Designing a minibinder for an actinomycete thioesterase domain

The target is a thioesterase domain-containing protein from Actinomycetes.

Target sequence: MTAADAAPATDDIASIEGIGAGTDHGDGDGDGDGVADADAVRLAAQINEARGEIERRMGILLTEASPERLVATMPVEGNRQPYGLLHGGASVVLAETLGSVGANLDAPPGSMAVGIEINASHHRSATSGTVTAVATRIRSGRTLVTYDIRITDDAGQVTCTCRLTCMIRSGLPTGAQEPLRT

Starting binder sequence: MRDEPFEIVEEVDDDGRTRLRLVFEDDALSDDEREEMQEEFERLVDEGYTKSYIFYFMLFLSAQLLRRR

Backbone model:
């Protein structure tokens, strides 16, 4: 698709202006440059405050969170492989994070989701700036939930596509326990 | 504007020990939903999970409960 000249002017200034547009592109779901779903934005901010060690190290930040759709960003800087390109594995971590959040939001109350498989195809290198990942739910089942993740560079070009499968588990994950201090 | 429908507050008892208490914000959750969250909170505390893990789990639980409506 050569029409991938999507608005690459998403730099710091443009991103602020885009938030203020206030109108959808007519599909009514908040995909356009208008109104982002305020609940999805608020939930993303809450999740960011509780993010884990690897997400903090890699600069992964969610911007929208819902069971159906999630968006996150990650800088290339700090995540490069030895030749200076964004590490392909960093893209996989970004995808795993985003799909796992979605799966946990999708799960029945009190259940947790655990990633059991992820695959990735690397289509284009990212050399600088920020990549953006969009996860969309493929299927929500009683035992399994799957997400499609597409990662784009600042120019809107797809750098990586992933699919994540999570297993829904009742109960608490083992090994996350640490006694409260007295 | 509220960030989440609950807080987890540390309290120091008369013996100087830290305890955790779940506090609900406004009327974001129904009484039944609050009861479900309180029960799970107490179980997690009894099992010795950290405050950070409990908060993370409860954040998802609240989101899951609000969606079930």
């Amino acid at each position: 698709m050569t029409a991938a000249d999507a608005a690459p002017a998403t730099d710091d200034i443009a991103s602020i202006e885009g938030i203020g547009a206030g109108t959808d592109h007519g599909d009514g779901d908040g995909d356009g440059d208008g109104v982002a779903d305020a609940d999805a934005v608020r939930l993303a901010a809450q999740i960011n405050e509780a993010r884990g060690e690897i997400e903090r190290r890699m600069g992964i930040l969610l911007t929208e969170a819902s069971p159906e759709r999630l968006v996150a960003t990650m800088p290339v800087e700090g995540n490069r492989q030895p030749y200076g390109l964004l590490h392909g594995g960093a893209s996989v971590v970004l995808a795993e994070t985003l799909g796992s959040v979605g799966a946990n939001l999708d799960a029945p109350p009190g259940s947790m989701a655990v990633g059991i498989e992820i695959n990735a195809s690397h289509h284009r290198s990212a050399t600088s700036g920020t990549v953006t990942a969009v996860a969309t739910r493929i299927r929500s089942g009683r035992t399994l939930v799957t997400y499609d993740i597409r990662i784009t560079d600042d120019a809107g070009q797809v750098t990586c596509t992933c699919r994540l499968t999570c297993m829904i588990r009742s109960g608490l994950p083992t090994g996350a326990q640490e006694p409260l201090r007295t | 504007m509220r960030d989440e429908p609950f807080e987890i507050v540390e309290e120091v008892d008369d013996d100087g020990r830290t305890r955790l208490r779940l506090v609900f914000e406004d009327d974001a959750l129904s009484d039944d939903e609050r009861e479900e969250m309180q029960e799970e909170f107490e179980r997690l505390v009894d099992e010795g999970y950290t405050k950070s893990y409990i908060f993370y789990f409860m954040l998802f639980l609240s989101a899951q409960l609000l969606r079930r409506r």

Nothing here is measured in an experiment: all structures and binding effects are computational predictions.

What does K51M+F57I+L65S+R68W do to the starting binder? It ranks far lower, so the start remains the baseline, the best design so far and the one each step builds on. The binder's Phe57 lies against target Gly110, Met112 and Leu172, whereas Ile57 reaches only Leu172 and Pro173. Ser65 nearly loses Leu65's contact with target Pro109, and position 51 stays uninvolved. Trp68 adds a hydrogen bond to the backbone of target Ala107, but the pose shifts, and the lost nonpolar contact may outweigh the gains.

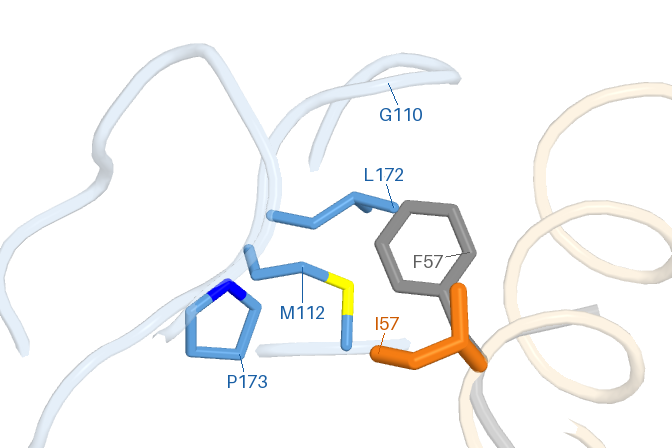
F57I beside target Gly110, Met112, Leu172 and Pro173, with the old side chain gray, the new one orange and target residues blue. The close-ups each come from a single predicted structure, whose polar contacts are dashed; only those that persist from model to model count as bonds in the text.

How does L59K+A63L+L65F+R68W fare? This step is predicted to be very harmful, and no reliable pose emerges. In the baseline, Leu59 rests on target Gln46 and Ile47, while Ala63 grazes Leu43 and Leu105. Putting a charge beside Ile47 could be costly, as could the added bulk at binder positions 63, 65 and 68, but these effects cannot be separated.

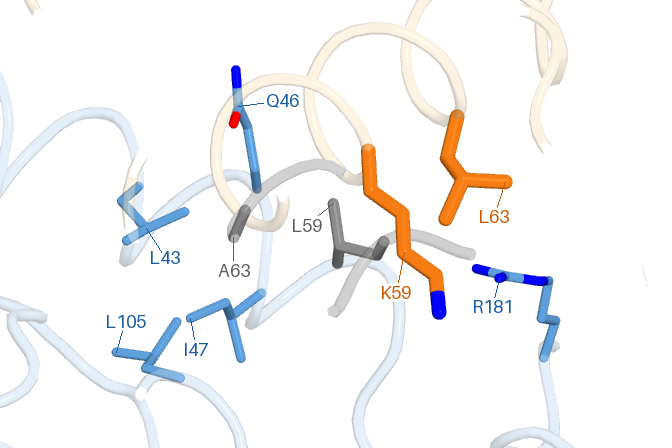
L59K and A63L near target Leu43, Gln46, Ile47 and Leu105.

What comes of K51V+Y53L+F60V? The design ranks lower. The binder's Phe60 spans target Ile47, Val101, Asn104 and Leu105, a largely hydrophobic patch, while Val60 reaches only Asn104. Leu53 loses the light contacts of Tyr53, and Val51 stays off the target. Underfilling the patch is a plausible cause, despite a new salt bridge from binder Asp3 to target Arg42.

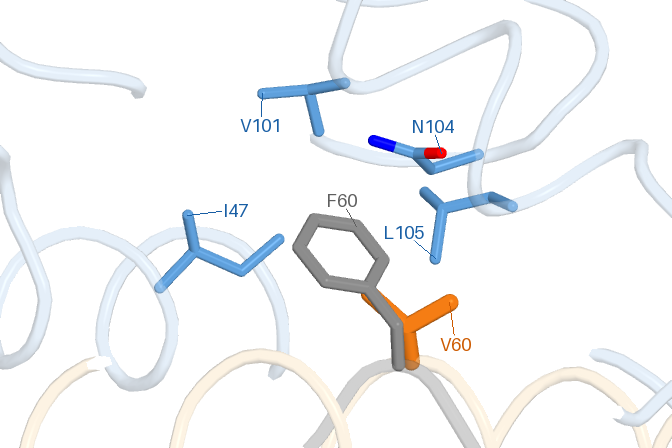
F60V with target Ile47, Val101, Asn104 and Leu105.

What happens with Y49E+Q64M? The variant falls far lower in rank and cannot be placed with confidence. The binder's Tyr49 normally leans on target Leu172 and hydrogen-bonds to Gln177, and its Gln64 bonds to the backbone of target Asn104, Gly110 and Ser111. Glutamate has no ring and methionine has no amide, so two separate anchors may be lost at once.

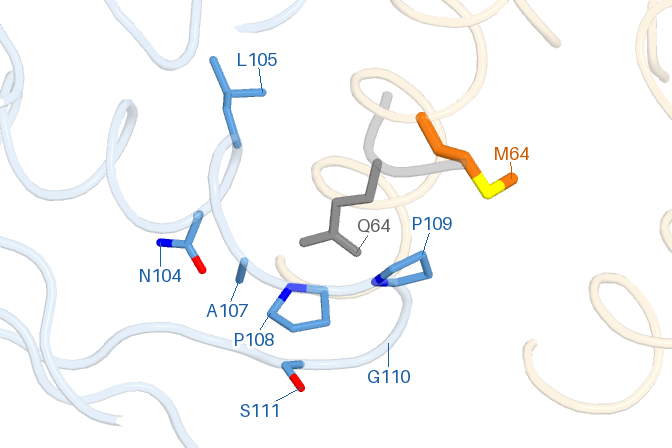
Q64M, laid onto the baseline's pose, beside target Asn104 and the stretch from Ala107 to Ser111.

How about Y49N+T50K+L65V? The prediction is strongly harmful, with no dependable pose. Asparagine offers much less surface than Tyr49 does to target Leu172, and valine shortens the side chain that meets target Pro109. The binder's Thr50 only brushes target Glu178 and Leu180, so there is less contact to lose there, though none of these swaps is tested alone.

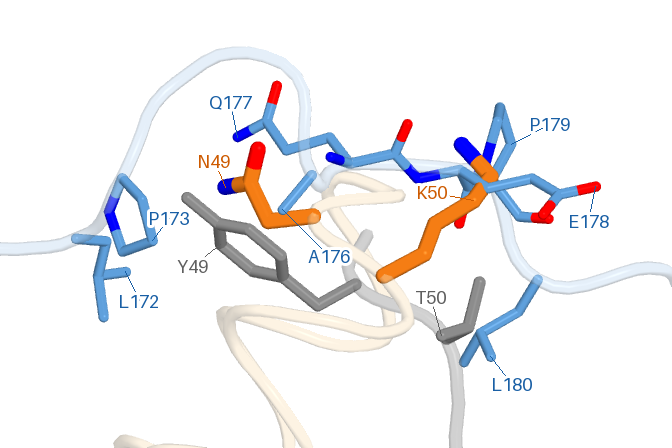
Y49N and T50K, laid onto the baseline's pose, near target Leu172, Gln177, Glu178 and Leu180.

Where does R2S+Y53F land? It ranks higher and becomes the baseline. Tyr53 only skims target Leu172, Pro173 and Ala176, whereas Phe53 settles against Met112 and Leu172. Removing the hydroxyl probably suits these nonpolar neighbors. Ser2 also removes a positive charge near target Arg42, which could contribute, and the backbone of binder Glu47 gains a hydrogen bond to target Gln177.

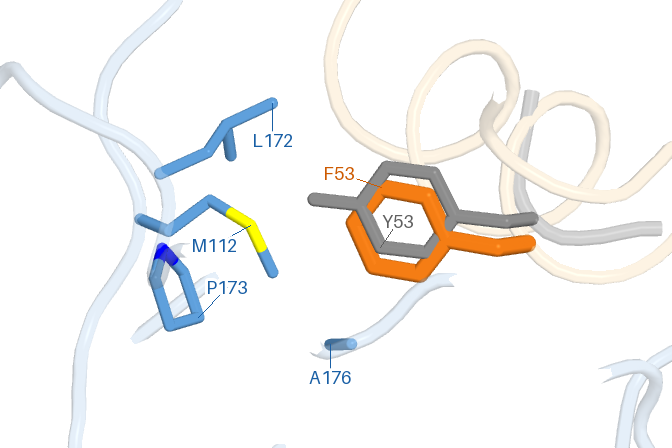
Y53F among target Met112, Leu172, Pro173 and Ala176.

What is the effect of E4D+Y49I+F53W? These swaps are predicted to do considerable harm and leave the pose uncertain. Ile49 remains hydrophobic but lacks the flat ring that Tyr49 sets against target Leu172, Ala176 and Gln177. Tryptophan may also be too large for the site Phe53 occupies. Glu4 has only glancing contacts to give up, with target Gln46 and Glu49.

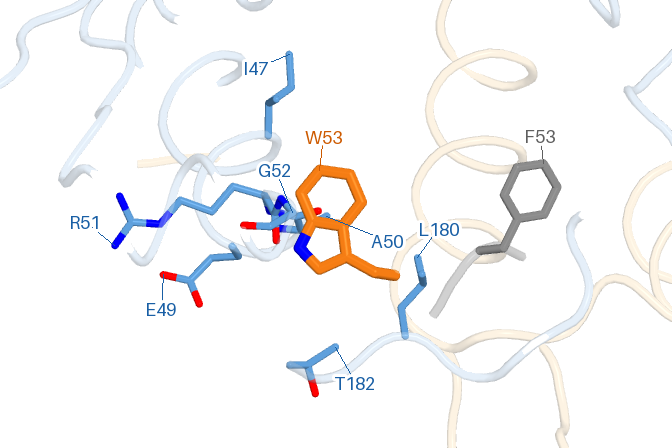
F53W, laid onto the baseline's pose, with target Ile47, Glu49, Ala50, Arg51 and Leu180.

How does F57Y+F60L compare? It ranks lower than the baseline. Tyr57 keeps Phe57's contacts and adds a hydrogen bond to the backbone of target Gly110. Leu60, however, touches only target Asn104 and Leu105, letting go of Ile47 and Val101. As with valine earlier, the shorter reach at position 60 looks the likelier cause, although the new hydroxyl could carry a cost of its own.

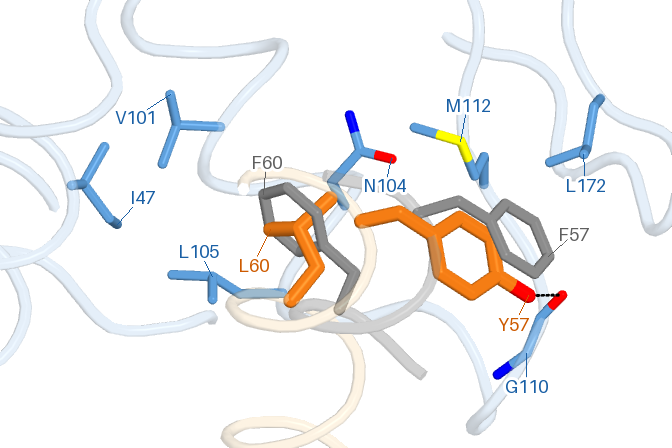
F60L and F57Y with target Ile47, Val101, Asn104, Leu105, Gly110, Met112 and Leu172.

What does D3N+E4L+L59V bring? It is predicted to be helpful, and all three swaps carry forward. Leu4 lies against target Gln46 and Glu49, which Glu4 hardly reached, and Asn3 keeps its backbone hydrogen bond to Gln46. Shedding two negative charges near target Glu49 plausibly eases repulsion. Val59 leaves target Gln46 but holds Ile47. Elsewhere, binder Ser2 and Tyr56 gain hydrogen bonds to target Glu49 and Asn104, respectively, while Phe53 slips off Met112.

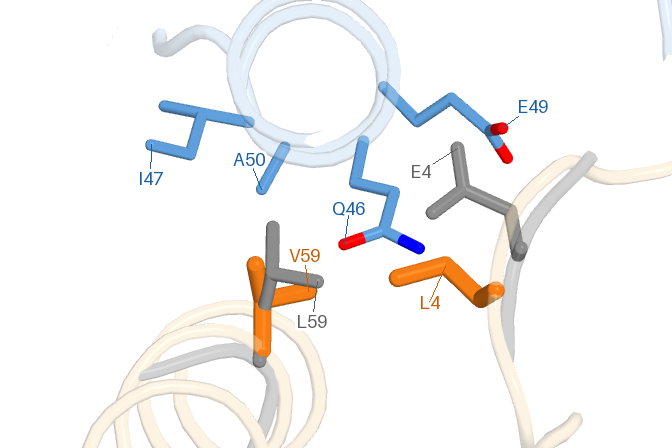
L59V and E4L near target Gln46, Ile47, Glu49 and Ala50, with the old binder laid onto the new pose.

And L4S+E47L+Y49R? The result ranks much lower, without a trustworthy pose. Serine removes most of the surface Leu4 presents to the target, and arginine replaces Tyr49's ring with a flexible, charged chain beside target Leu172. The binder's Glu47 bonds to target Gln177 through its backbone, which leucine could also do in principle, so the other two swaps are the more natural suspects.

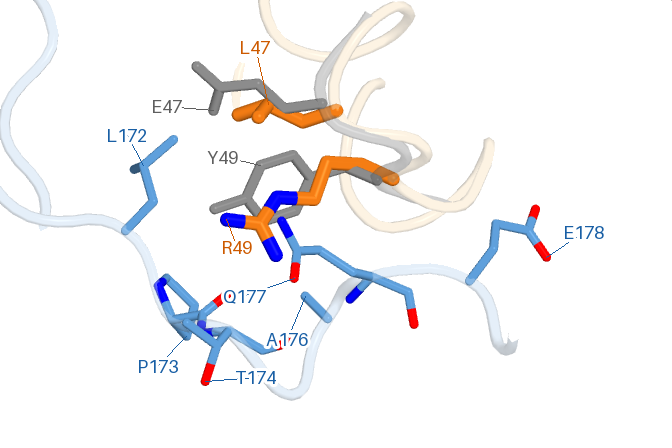
Y49R and E47L, laid onto the baseline's pose, near target Leu172, Pro173, Ala176 and Gln177.

What follows from V59H+L65Q? The pair is predicted to be severely harmful, and the binder finds no convincing placement. Both swaps put polar groups on nonpolar contacts: Val59 sits on target Ile47 and Leu65 on target Pro109. Burying such groups without hydrogen-bond partners is generally costly, which may explain the result.

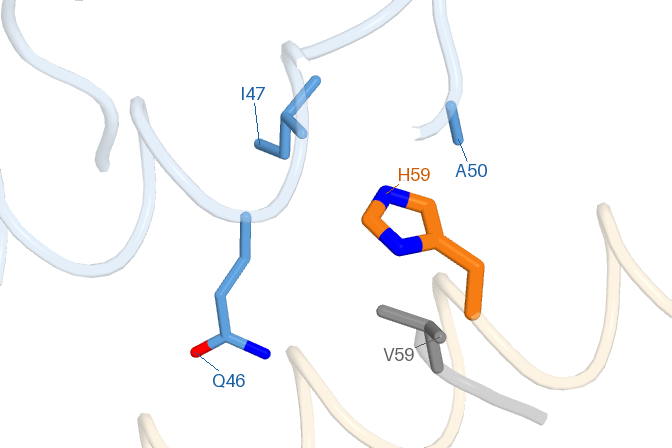
V59H beside target Gln46, Ile47 and Ala50.

How does the binder respond to F53Y+Y56G+F57I+F60W? It ranks far lower, and its pose moves. Gly56 gives up Tyr56's contact with target Met112 and its hydrogen bond to Asn104, and glycine also tends to destabilize a helix. Ile57 again misses target Gly110 and Met112. Tyr53 bonds to the backbone of target Pro173, and Trp60 retains Phe60's partners, so the clearest losses at the swapped sites are at 56 and 57.

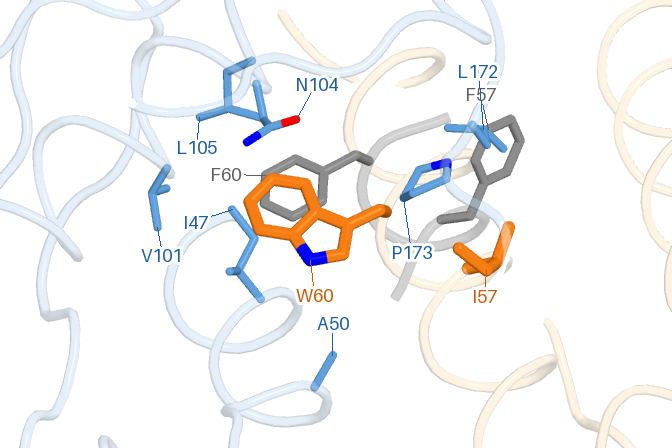
F60W and F57I with target Ile47, Val101, Asn104, Leu105, Leu172 and Pro173.

What about F55Y+Q64M? This step ranks much lower too, with a shifted pose. Tyr55 keeps Phe55's contacts with target Glu49 and Ala50 and adds a hydrogen bond to the Glu49 backbone. Met64 keeps only target Pro109, losing the bonds to the backbone of Asn104, Gly110 and Ser111, while binder Leu61 and Leu65 come away from Pro109. This suggests that Gln64's amide holds this end of the helix in place.

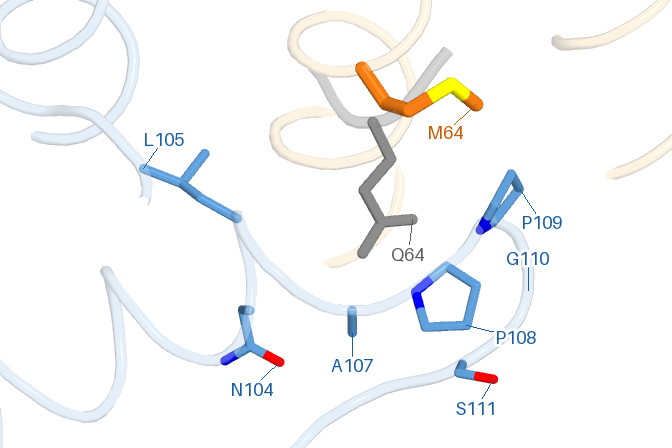
Q64M beside target Asn104, Ala107, Pro108, Pro109, Gly110 and Ser111.

How does L4Q+F55N+Y56D turn out? It is predicted to be harmful. Gln4 trades some of Leu4's nonpolar contact for hydrogen bonds to target Gln46 and Glu49. Asn55 and Asp56, though, scarcely reach target Ala50, which both aromatic rings covered, and binder Phe60 loses target Ile47. Alanine exposes little surface, so large neighbors are probably needed to close around it.

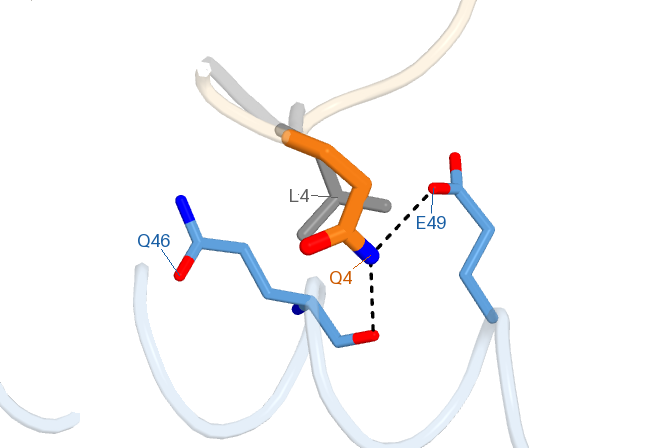
L4Q with target Gln46 and Glu49.

What does P5L+F57D change? The design drops far lower in rank. Asp57 only grazes target Leu172 and abandons Gly110 and Met112, and a short, charged side chain seems poorly suited to that nonpolar site. Leu5 gains contact with target Arg42 and a backbone hydrogen bond to Gln46, but the pose shifts, and binder Ser2, Asn3 and Tyr56 lose hydrogen bonds to the target.

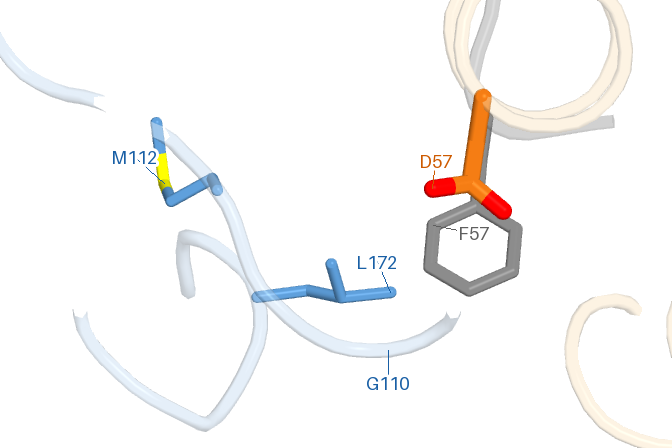
F57D with target Gly110, Met112 and Leu172.

Where does F6W+R34Q+L61Y+S62M stand? It ranks higher and takes over as the baseline. Tyr61 keeps Leu61's contact with target Pro109 and extends to Gly110, where a flat ring may lie well against the exposed backbone. Met62 just reaches target Gln46, and binder Asn3 gains contact with target Ala45 and a hydrogen bond to Glu49. Trp6 and Gln34 make no lasting target contact, so the contacts do not explain any part they play.

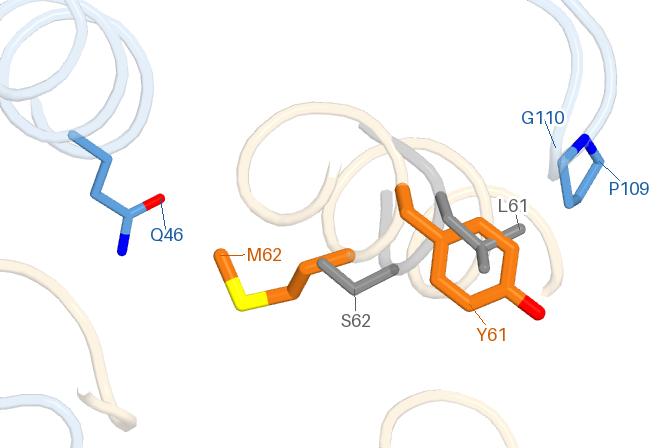
L61Y and S62M near target Gln46, Pro109 and Gly110.

What results from S52K+F53A+F57M+F60I? The combination is predicted to be harmful, and the pose moves. Ala53 loses target Leu172, Pro173 and Ala176, Met57 only brushes Met112 and Leu172, and Ile60 lets go of Ile47 and Val101. Position 52 stays clear of the target. The three replacements for phenylalanine are all nonpolar, which suggests that size and shape matter beyond hydrophobicity.

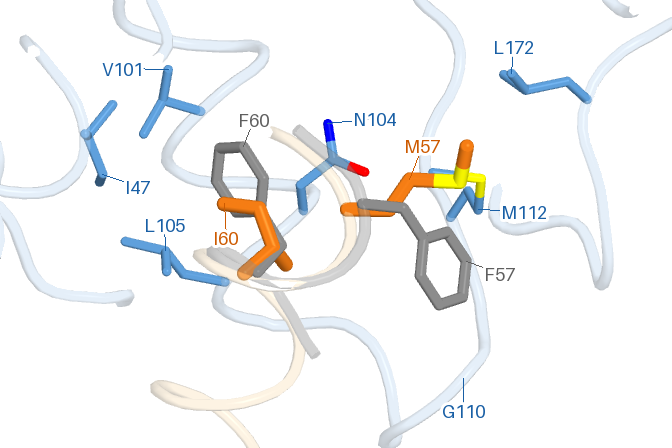
F60I and F57M with target Ile47, Val101, Asn104, Leu105, Met112 and Leu172.

How does Q64F+R67K perform? It ranks lower, and the baseline stands. Phe64, like methionine before it, touches target Pro109 but cannot replace Gln64's hydrogen bonds. In this baseline, Arg67 bonds to the backbone of target Leu105, Asp106 and Ala107, whereas Lys67 merely brushes target Pro67. Since lysine keeps the charge, arginine's reach and broad hydrogen-bonding group appear to be what this loop accommodates.

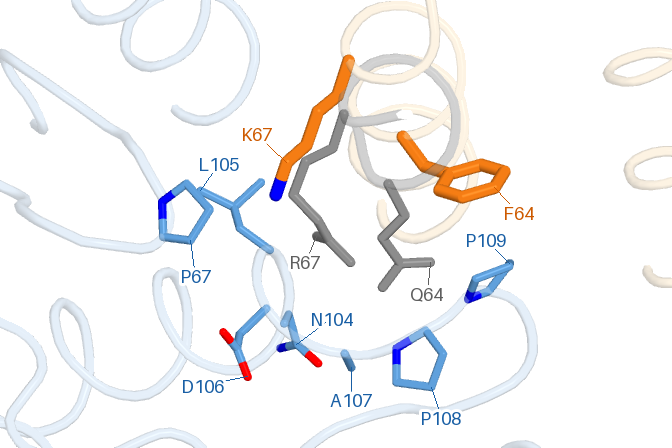
Q64F and R67K near target Pro67 and the stretch from Asn104 to Pro109.

The best design overall carries R2S+D3N+E4L+F6W+R34Q+Y53F+L59V+L61Y+S62M. It ranks far higher than the start, and its interface is predicted with confidence.

Final binder sequence: MSNLPWEIVEEVDDDGRTRLRLVFEDDALSDDEQEEMQEEFERLVDEGYTKSFIFYFMVFYMAQLLRRR

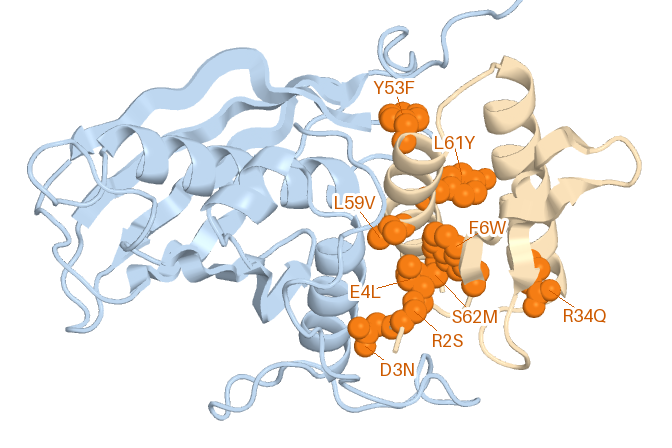
The final complex, with the target pale blue, the binder pale orange and side chains that differ from the start as orange spheres.

What does this target want from a binder? The predictions favor a helix rich in aromatic side chains. Binder Phe60 covers target Ile47, Val101 and Leu105, and Phe57 covers Gly110, Met112 and Leu172. Phe55 and Tyr56 close around target Ala50, while Phe53 and the loop residue Tyr49 meet Leu172, Pro173 and Ala176. Nonpolar contacts continue with valine at 59 against target Ile47, and Tyr61 and Leu65 against Pro109.

The predictions also favor specific polar partners: binder Gln64 and Arg67 for the target backbone between Asn104 and Ser111, and an uncharged Ser2, Asn3 and Leu4 beside target Gln46 and Glu49.

They disfavor smaller side chains in place of the central rings, strongly polar or charged ones at 59, and nonpolar ones at 64. Every step that replaces Tyr49 loses a reliable pose, and every step that replaces Leu65 ranks far lower. Because the swaps always come in groups, these preferences are inferences, strongest where a pattern repeats.